# Engineering a nanobody against acylphosphatase

Acylphosphatase is a small enzyme that hydrolyses acyl phosphates. A eukaryotic form was the target for a 116-residue nanobody, at a site made up of a helix, a strand and nearby loops.

Target sequence: MLDWSFWLLSVMSMLRACEFEVFGRVQGVFFRKYASNYAKELGVVGWVKNTDRGTVCGAVEGKEEAVDLFKKWLSTTGSPKSRIDRCLFKSEKPIANTSFTDFSIRR

Starting nanobody: QVQLVESGGGLVQPGGRLRLSCAASGFTSGILWMQWYRQSPGTERELVAAIDIADGYEDYGDSVKGRFTISRDNAKTTVYLEMNSLKPEDTATYYCSAQVGRLEYWGRGTQVTVSS

A model of the two together, with the target as the first chain:
């Protein structure tokens, strides 16, 4: 039988963090704009930027379900004109508190 | 109620320049993005430039990067598209759009024709 303390702790510890890098035709196709819009819709926080390697990288934190949706968008959808060849996720971990207050586009 | 009015289109020779304007009025909720799209007959509408109204972050499609510049006025109610080194393939109807939350509002468009 689950007690209410265990249930509450499980709900409170459902925040996750990860870092990502997206490979493909992902620069010059508004990838960061669409990522920022979707992140705000999901209520996740973090950042996204273009790299000198022609990839898009960043970090995302938020509720597990929202982070999972964001990761799926990064790996399967992207912006309308993008082509996603590969998406790497790293430093995936549960977190107690978020490190960011919004989702920002870095230059 | 809400209104977007584009202006500044016209006929120009290859290598020329134009400045488009888009005035936004009647918006009661904050605009997140203002954007320029273009469309030629028989093609899909193409996003060419976008600006985050709050912080001024700009982004561009590959086809116009380095030639077009999007900007905003101090009141954040008008955006501009400075178009340089124009090519015949830039010929299109140019549309301004404003994003408020999940909603997107559109102007009626202004014609840009690049022809020798």
């Amino acid at each position: 039988m689950l007690d209410w303390s265990f249930w509450l702790l499980s709900v409170m510890s459902m925040l996750r963090a990860c870092e990502f890098e997206v490979f493909g035709r992902v620069q010059g196709v508004f990838f960061r704009k669409y990522a920022s819009n979707y992140a705000k819709e999901l209520g996740v926080v973090g950042w996204v930027k273009n790299t000198d390697r022609g990839t898009v990288c960043g970090a995302v934190e938020g509720k597990e379900e929202a982070v999972d949706l964001f990761k799926k968008w990064l790996s399967t959808t992207g912006s309308p004109k993008s082509r996603i060849d590969r998406c790497l996720f790293k430093s995936e971990k549960p977190i107690a508190n978020t490190s960011f207050t919004d989702f920002s586009i870095r230059r | 109620q809400v209104q977007l009015v584009e202006s500044g289109g016209g006929l120009v020779q290859p290598g020329g320049r134009l400045r488009l304007s888009c005035a936004a009025s009647g918006f009661t909720s904050g605009i997140l993005w203002m954007q320029w799209y273009r469309q030629s007959p028989g093609t899909e509408r193409e996003l060419v430039a976008a600006i985050d109204i709050a912080d001024g972050y700009e982004d561009y499609g590959d086809s116009v990067k380095g030639r077009f510049t999007i900007s905003r006025d101090n009141a954040k109610t008008t955006v501009y598209l400075e178009m340089n080194s124009l090519k015949p393939e830039d010929t299109a109807t140019y549309y301004c759009s404003a994003q408020v939350g999940r909603l997107e509002y559109w102007g009626r468009g202004t014609q840009v024709t690049v022809s020798s």

All structures and changes in binding described here were predicted by computer rather than measured at the bench. Residues are numbered sequentially along each chain, not by an antibody scheme.

The target's helix presented R32, K33, Y34, S36, N37, K40 and E41. The preceding loop supplied Q27, G28 and F30, the strand carried I105, and R107 lay just beyond it. The starting nanobody met this surface with its three variable loops, CDR1 to CDR3, and with its framework, where L47 rested against target F30 and D62 made a backbone-to-backbone hydrogen bond with target G28. Each variant was made from, and compared with, the best design so far, called the working design.

## The face of the helix

The first substitution, Q35H, replaced a CDR1 glutamine that lay against target K33 and hydrogen-bonded to it. The modelled interaction was essentially unchanged. Histidine reproduced both the packing and the hydrogen bond, suggesting that either polar side chain could serve here. The working design kept Q35.

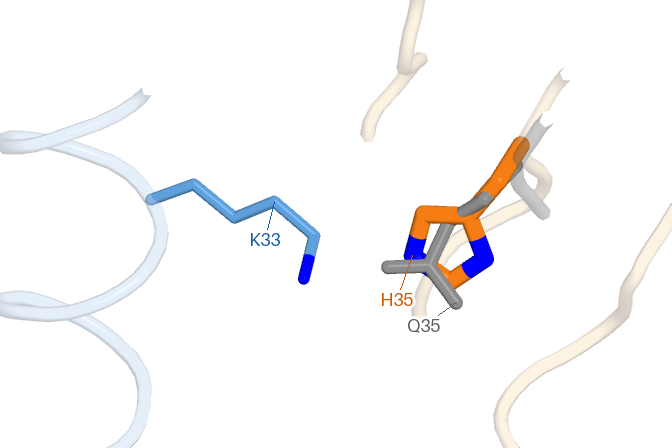
Q35H beside target K33, with the old side chain in gray, the new one in orange and the target residue in blue. These views use one predicted model apiece and draw its polar contacts as dashes; some don't hold up in repeat predictions, and the text doesn't count them.

In CDR3, Q99E exchanged an amide that hydrogen-bonded to target N37 for a carboxylate of nearly the same shape. This variant came out ahead in the prediction and became the working design. E99 retained the bond to N37 and added a salt bridge with target K33. The likely benefit was a negative charge placed beside the lysine with little change in geometry.

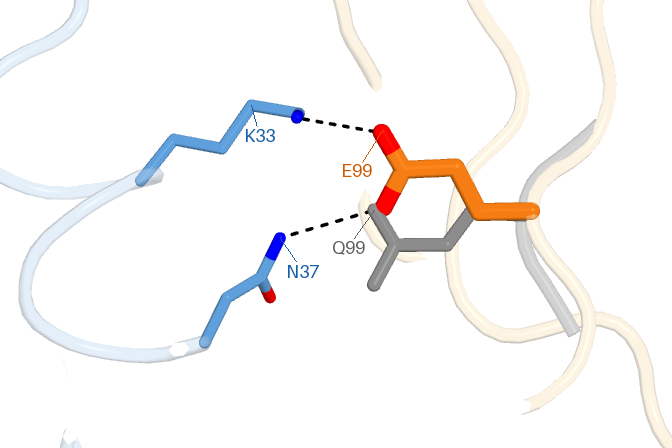
Q99E with target K33 and N37.

W33I put a branched aliphatic side chain in place of the CDR1 tryptophan, which contacted target K33 and I105 and hydrogen-bonded to N37. The modelled interaction became much weaker. The nanobody adopted a different pose, with I33 against target F30. Isoleucine has neither the broad ring nor the side-chain hydrogen-bond donor of tryptophan, and probably could not span the helix and strand in the same way.

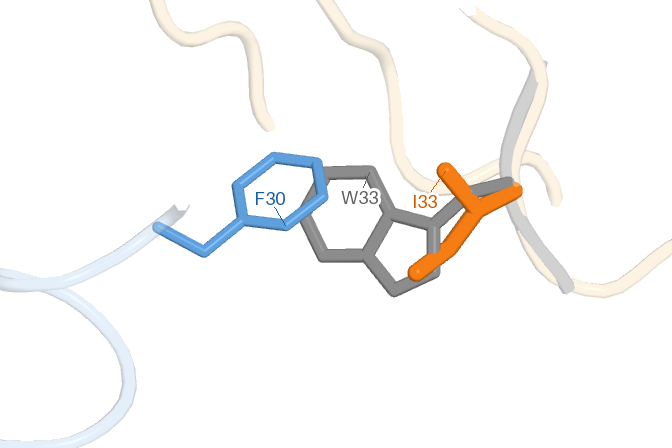
W33I near target F30, with the previous nanobody superimposed on the new pose.

D52Q/E99K neutralized a CDR2 aspartate that had no persistent target contact and reversed the charge of the glutamate paired with target K33 and N37. The variant fell far behind in the prediction. No reliable binding arrangement emerged, so new contacts could not be assigned. Repulsion between nanobody K99 and target K33 was a plausible cause, although the effect of D52Q could not be separated from it.

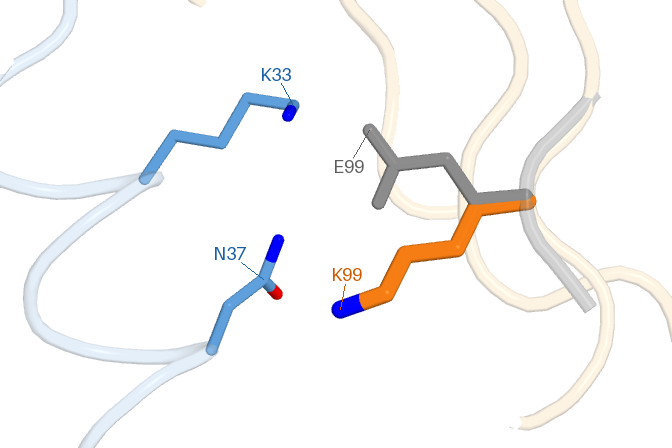
E99K with target K33 and N37, the variant overlaid on the earlier design's pose.

In W33Y/R102G, tyrosine replaced the tryptophan that met target K33, N37 and I105, while glycine replaced a CDR3 arginine that formed a salt bridge with target E41. Together they weakened the modelled interaction. The nanobody docked differently, with Y33 against target F30 and hydrogen-bonded to target Y34, and G102 had no lasting contact. Tyrosine did not reproduce the tryptophan's interactions, but the missing salt bridge may also have contributed.

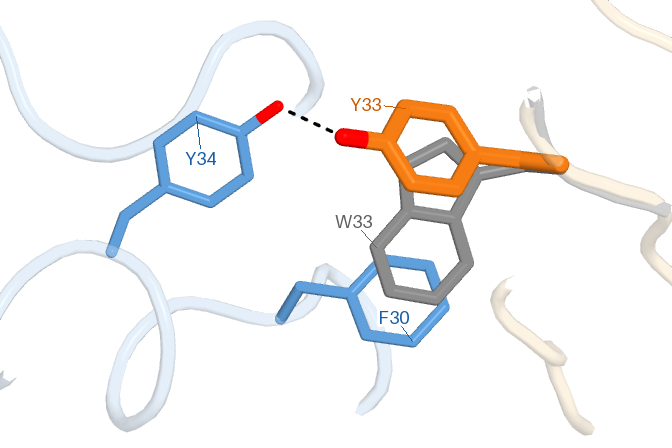
W33Y from W33Y/R102G with target F30 and Y34, the previous nanobody superimposed on the new pose.

W33Y/Y57E combined the same tryptophan replacement with a change in CDR2, where Y57 hydrogen-bonded to target R32 and leaned on I105 and R107. In the prediction, this pair came out far behind. Y33 again met target F30 and Y34 in a different pose, while E57 only grazed target F30 and K33. Removing both aromatic residues that had covered I105 may explain the size of the loss, but neither substitution was tested alone.

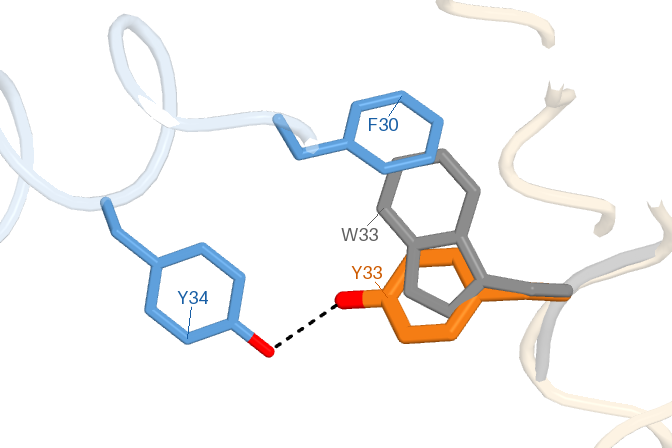
W33Y from W33Y/Y57E with target F30 and Y34, the previous nanobody superimposed on the new pose.

W33A cut the side chain back to a methyl group, removing the ring that touched target K33, N37 and I105. The modelled interaction got weaker. The pose changed here too, leaving A33 in marginal contact with target F30. Loss of the ring's packing and hydrogen bond was the likely cause, though the contacts did not explain why alanine cost less than isoleucine.

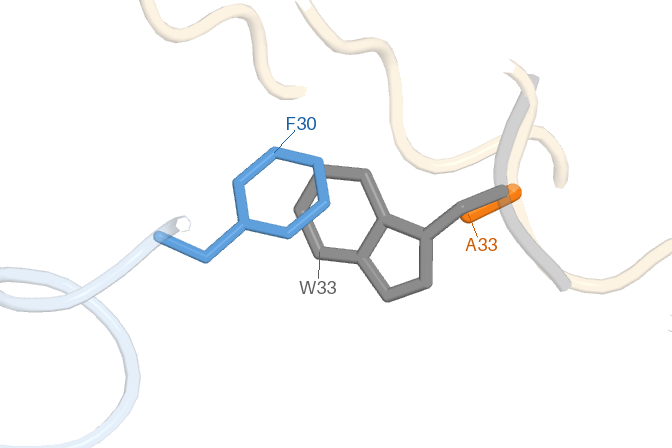
W33A near target F30, with the previous nanobody aligned to the new pose.

## Between the helix and the strand

The working design still differed from the start only by Q99E. G56F added a large ring at a CDR2 glycine that, in this design, just brushed target R107. The prediction placed the variant about level. F56 found no stable partner on the target, so its bulk was apparently accommodated without being used, and glycine was retained.

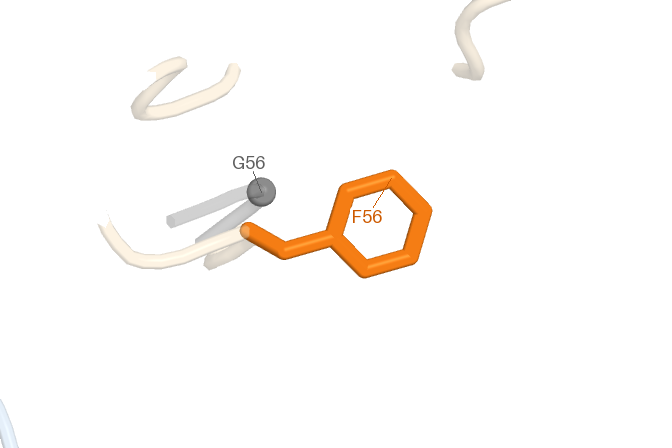
G56F, with no target residue near enough to be drawn.

W33L introduced leucine where the CDR1 tryptophan bridged target K33 and I105 and bonded to N37. A much weaker modelled interaction resulted, and the nanobody could not be placed with confidence. Taken with the other replacements at this position, the result suggested that hydrophobicity alone was insufficient, and that the shape and hydrogen bonding of the indole ring mattered.

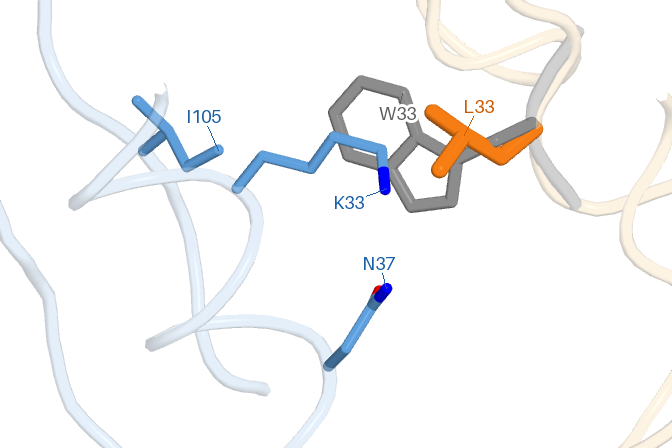
W33L with target K33, N37 and I105, the variant overlaid on the earlier design's pose.

Y57F removed the hydroxyl group from the CDR2 tyrosine that hydrogen-bonded to target R32 and rested on I105 and R107. The modelled interaction grew stronger, and the substitution was carried forward. F57 lay against R32, I105 and R107 without the hydrogen bond. Arginine has a hydrocarbon stem beneath its charged tip, so these arginines and the isoleucine probably offered a surface better suited to a nonpolar side chain.

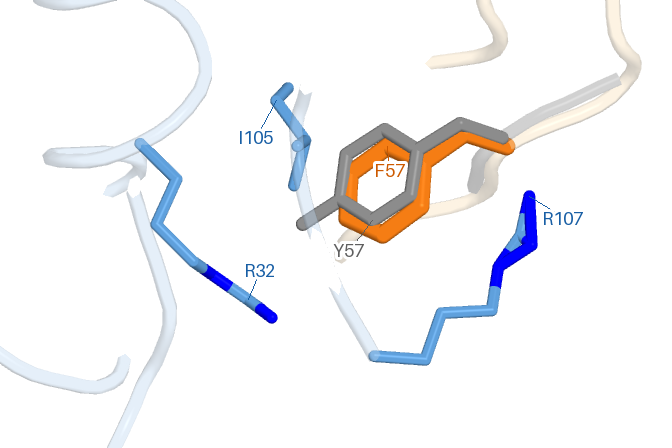
Y57F among target R32, I105 and R107.

F57I then exchanged that ring, with its contacts to target R32, I105 and R107, for a smaller branched side chain. The variant came out neither ahead nor behind in the prediction, and F57 stayed. I57 no longer reached R32 but still touched I105 and R107, implying that nonpolar packing mattered more here than aromaticity.

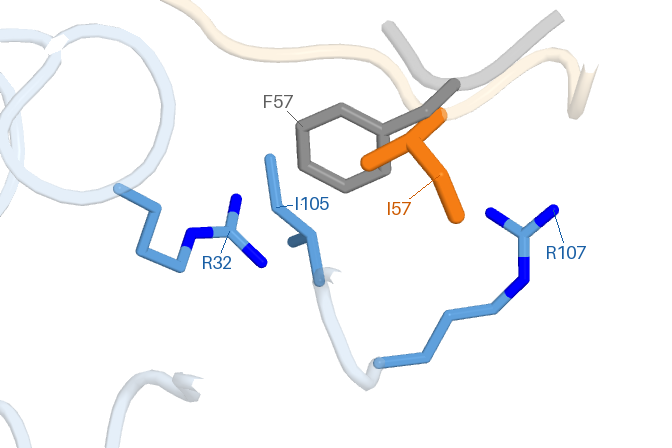
F57I with target R32, I105 and R107.

G56V/F57A enlarged the glycine at the edge of target R107 and truncated the phenylalanine lying across R32, I105 and R107. This made the modelled interaction far weaker. The pose shifted, A57 touched only I105, V56 made no consistent contact, and nanobody E99 lost its hydrogen bond to target N37. Alanine may have been too small, or valine may have restricted a backbone conformation available to glycine; the variant did not distinguish these explanations.

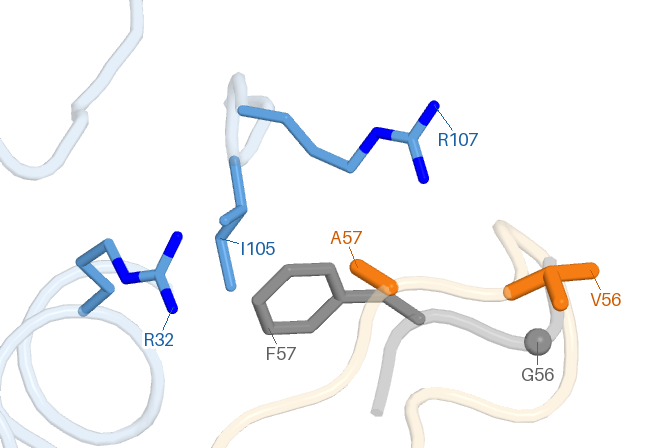
G56V/F57A with target R32, I105 and R107.

L32N/D52M changed a CDR1 leucine and a CDR2 aspartate, neither of which was in regular contact with the target. The pair came out ahead in the prediction, and both substitutions joined Y57F and Q99E in the working design. N32 made no persistent contact, whereas M52 settled against target I105. A flexible, nonpolar methionine plausibly extended the packing around that isoleucine, but an indirect contribution from L32N could not be excluded.

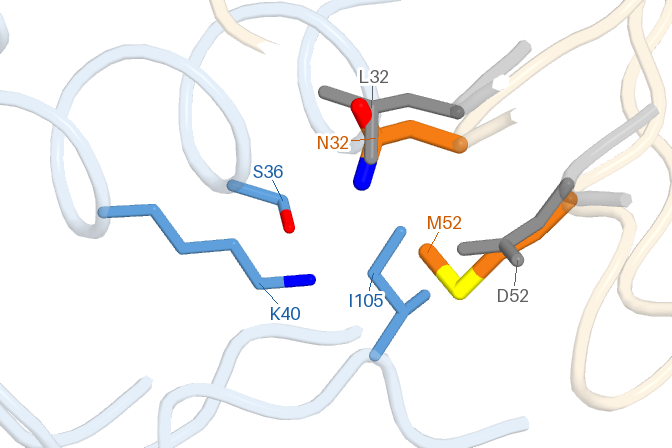
L32N/D52M with target S36, K40 and I105.

## The F30 loop and the site's charged residues

D59S replaced a CDR2 aspartate that sat against target F30 and formed a salt bridge with target R32. The modelled interaction weakened sharply. S59 still contacted F30, but the salt bridge was gone. Because the packing survived, the loss most likely reflected the missing negative charge opposite the arginine.

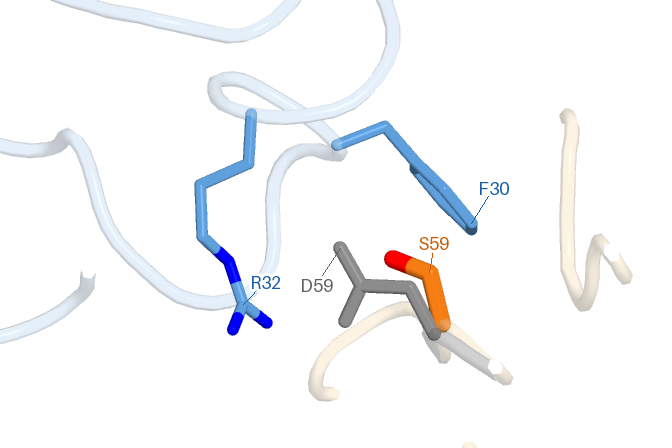
D59S beside target F30 and R32.

D59F placed an aromatic ring at the same position, where aspartate had engaged target F30 and R32. The prediction put this variant far behind and yielded no dependable pose. Phenylalanine, like serine, could not form a salt bridge with R32, and its bulk may also have crowded the target loop. D59 remained in the working design.

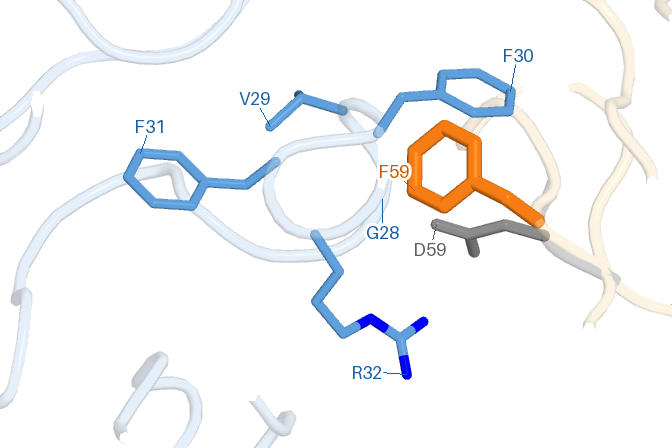
D59F with target G28, V29, F30, F31 and R32, the variant overlaid on the earlier design's pose.

R102K exchanged one basic residue for another in CDR3. In the working design at this stage, R102 touched target E41 without forming a salt bridge. The strength of the modelled interaction hardly changed, and arginine was kept. K102 both contacted E41 and formed a salt bridge with it, suggesting that this ion pair added little, perhaps because water competed for the charges.

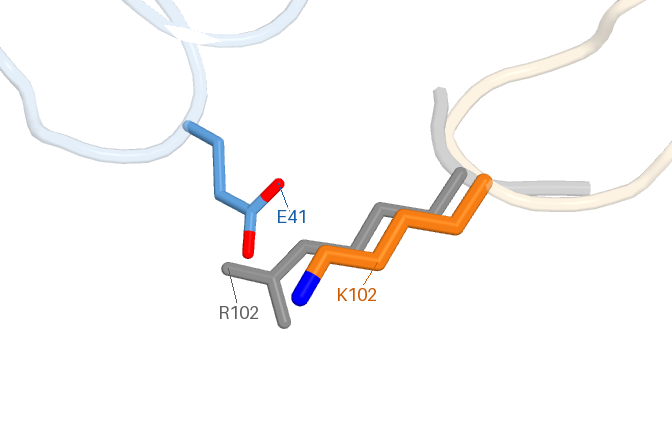
R102K opposite target E41.

## CDR2 from F30 to R107

A50P/F57Y introduced proline at a CDR2 alanine nestled against target F30 and K33, and restored the hydroxyl to the ring that met R32, I105 and R107. The modelled interaction was much weaker. P50 kept the alanine's partners, while Y57 hydrogen-bonded to R32 and contacted R32 and I105, but not R107. The pose shifted, and framework D62 lost both its packing and its backbone hydrogen bond with target G28. Proline may have distorted the nanobody backbone, but tyrosine had already been less favorable than phenylalanine, so the loss could not be assigned to A50P alone.

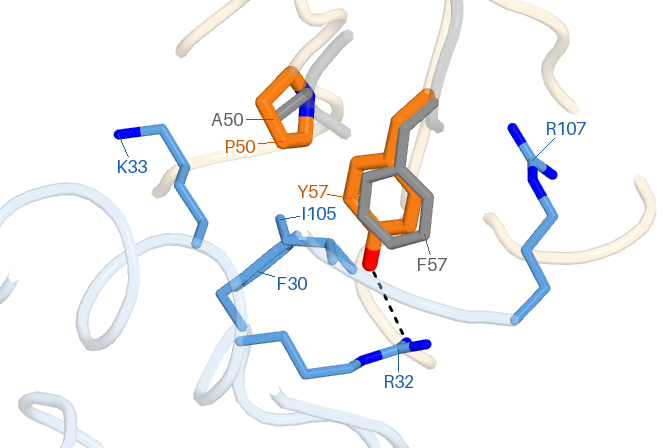
A50P/F57Y with target F30, R32, K33, I105 and R107.

E58R reversed the charge of a CDR2 glutamate that only skimmed target R107. The variant finished roughly even in the prediction and was not adopted. R58 had no sustained target contact; elsewhere, nanobody F57 lost contact with target R107, and nanobody R102 with target E41. These contacts therefore appeared to contribute little.

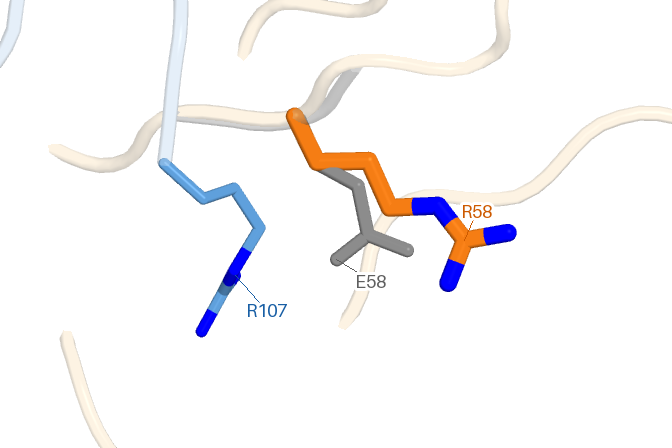
E58R near target R107.

F57V substituted a short branched side chain for the ring spanning target R32, I105 and R107. The modelled interaction stayed about as strong, and the working design retained phenylalanine. V57 contacted only I105, supporting the inference that this isoleucine was the main partner for position 57.

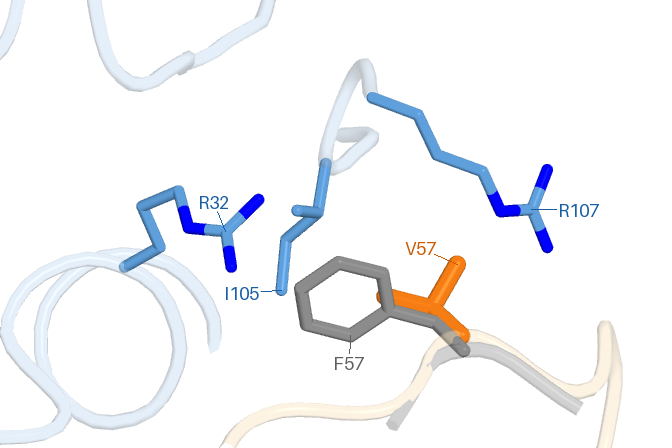
F57V with target R32, I105 and R107.

## The interface as a whole

The best design overall was L32N/D52M/Y57F/Q99E. It came out far ahead of the starting nanobody in the prediction, and its interface was modelled with confidence.

Final nanobody: QVQLVESGGGLVQPGGRLRLSCAASGFTSGINWMQWYRQSPGTERELVAAIMIADGFEDYGDSVKGRFTISRDNAKTTVYLEMNSLKPEDTATYYCSAEVGRLEYWGRGTQVTVSS

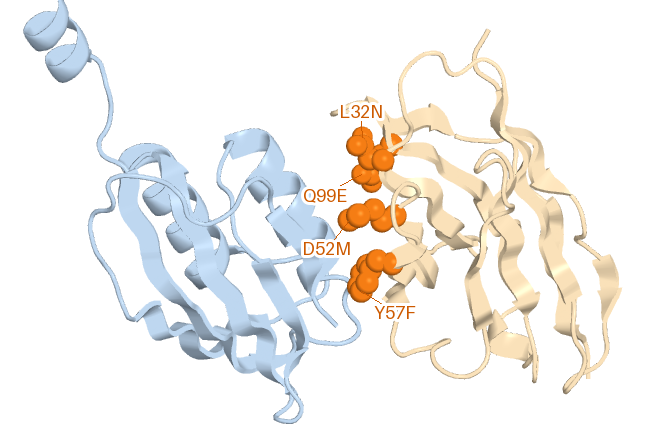
The complete final complex, with the target in pale blue, the nanobody in pale orange and side chains that differ from the start as orange spheres.

The predictions favored acidic side chains opposite the basic residues of the target helix: nanobody D59 against target R32, and nanobody E99 against target K33 and N37. They also favored tryptophan at nanobody position 33, where it linked target K33, N37 and I105. No replacement tried there preserved the pose.

Around target I105, the preference was for nonpolar packing. Phenylalanine, isoleucine and valine served about equally at nanobody position 57, and M52 was favorable in combination with N32. Nanobody L47 and A50 against target F30, and the backbone bond from D62 to target G28, completed the interface, although none was tested in isolation. There was more latitude elsewhere on the nanobody, where Q35H, G56F, E58R and R102K made little difference.

On the predicted evidence, the changes to avoid were replacing W33 and removing the carboxylate at position 59. Lysine at 99, proline at 50, and alanine or glutamate at 57 also warranted caution, although each was seen only alongside another substitution. The favored binder combined a tryptophan spanning helix and strand, negative charges facing target R32 and K33, and a nonpolar cover for target I105.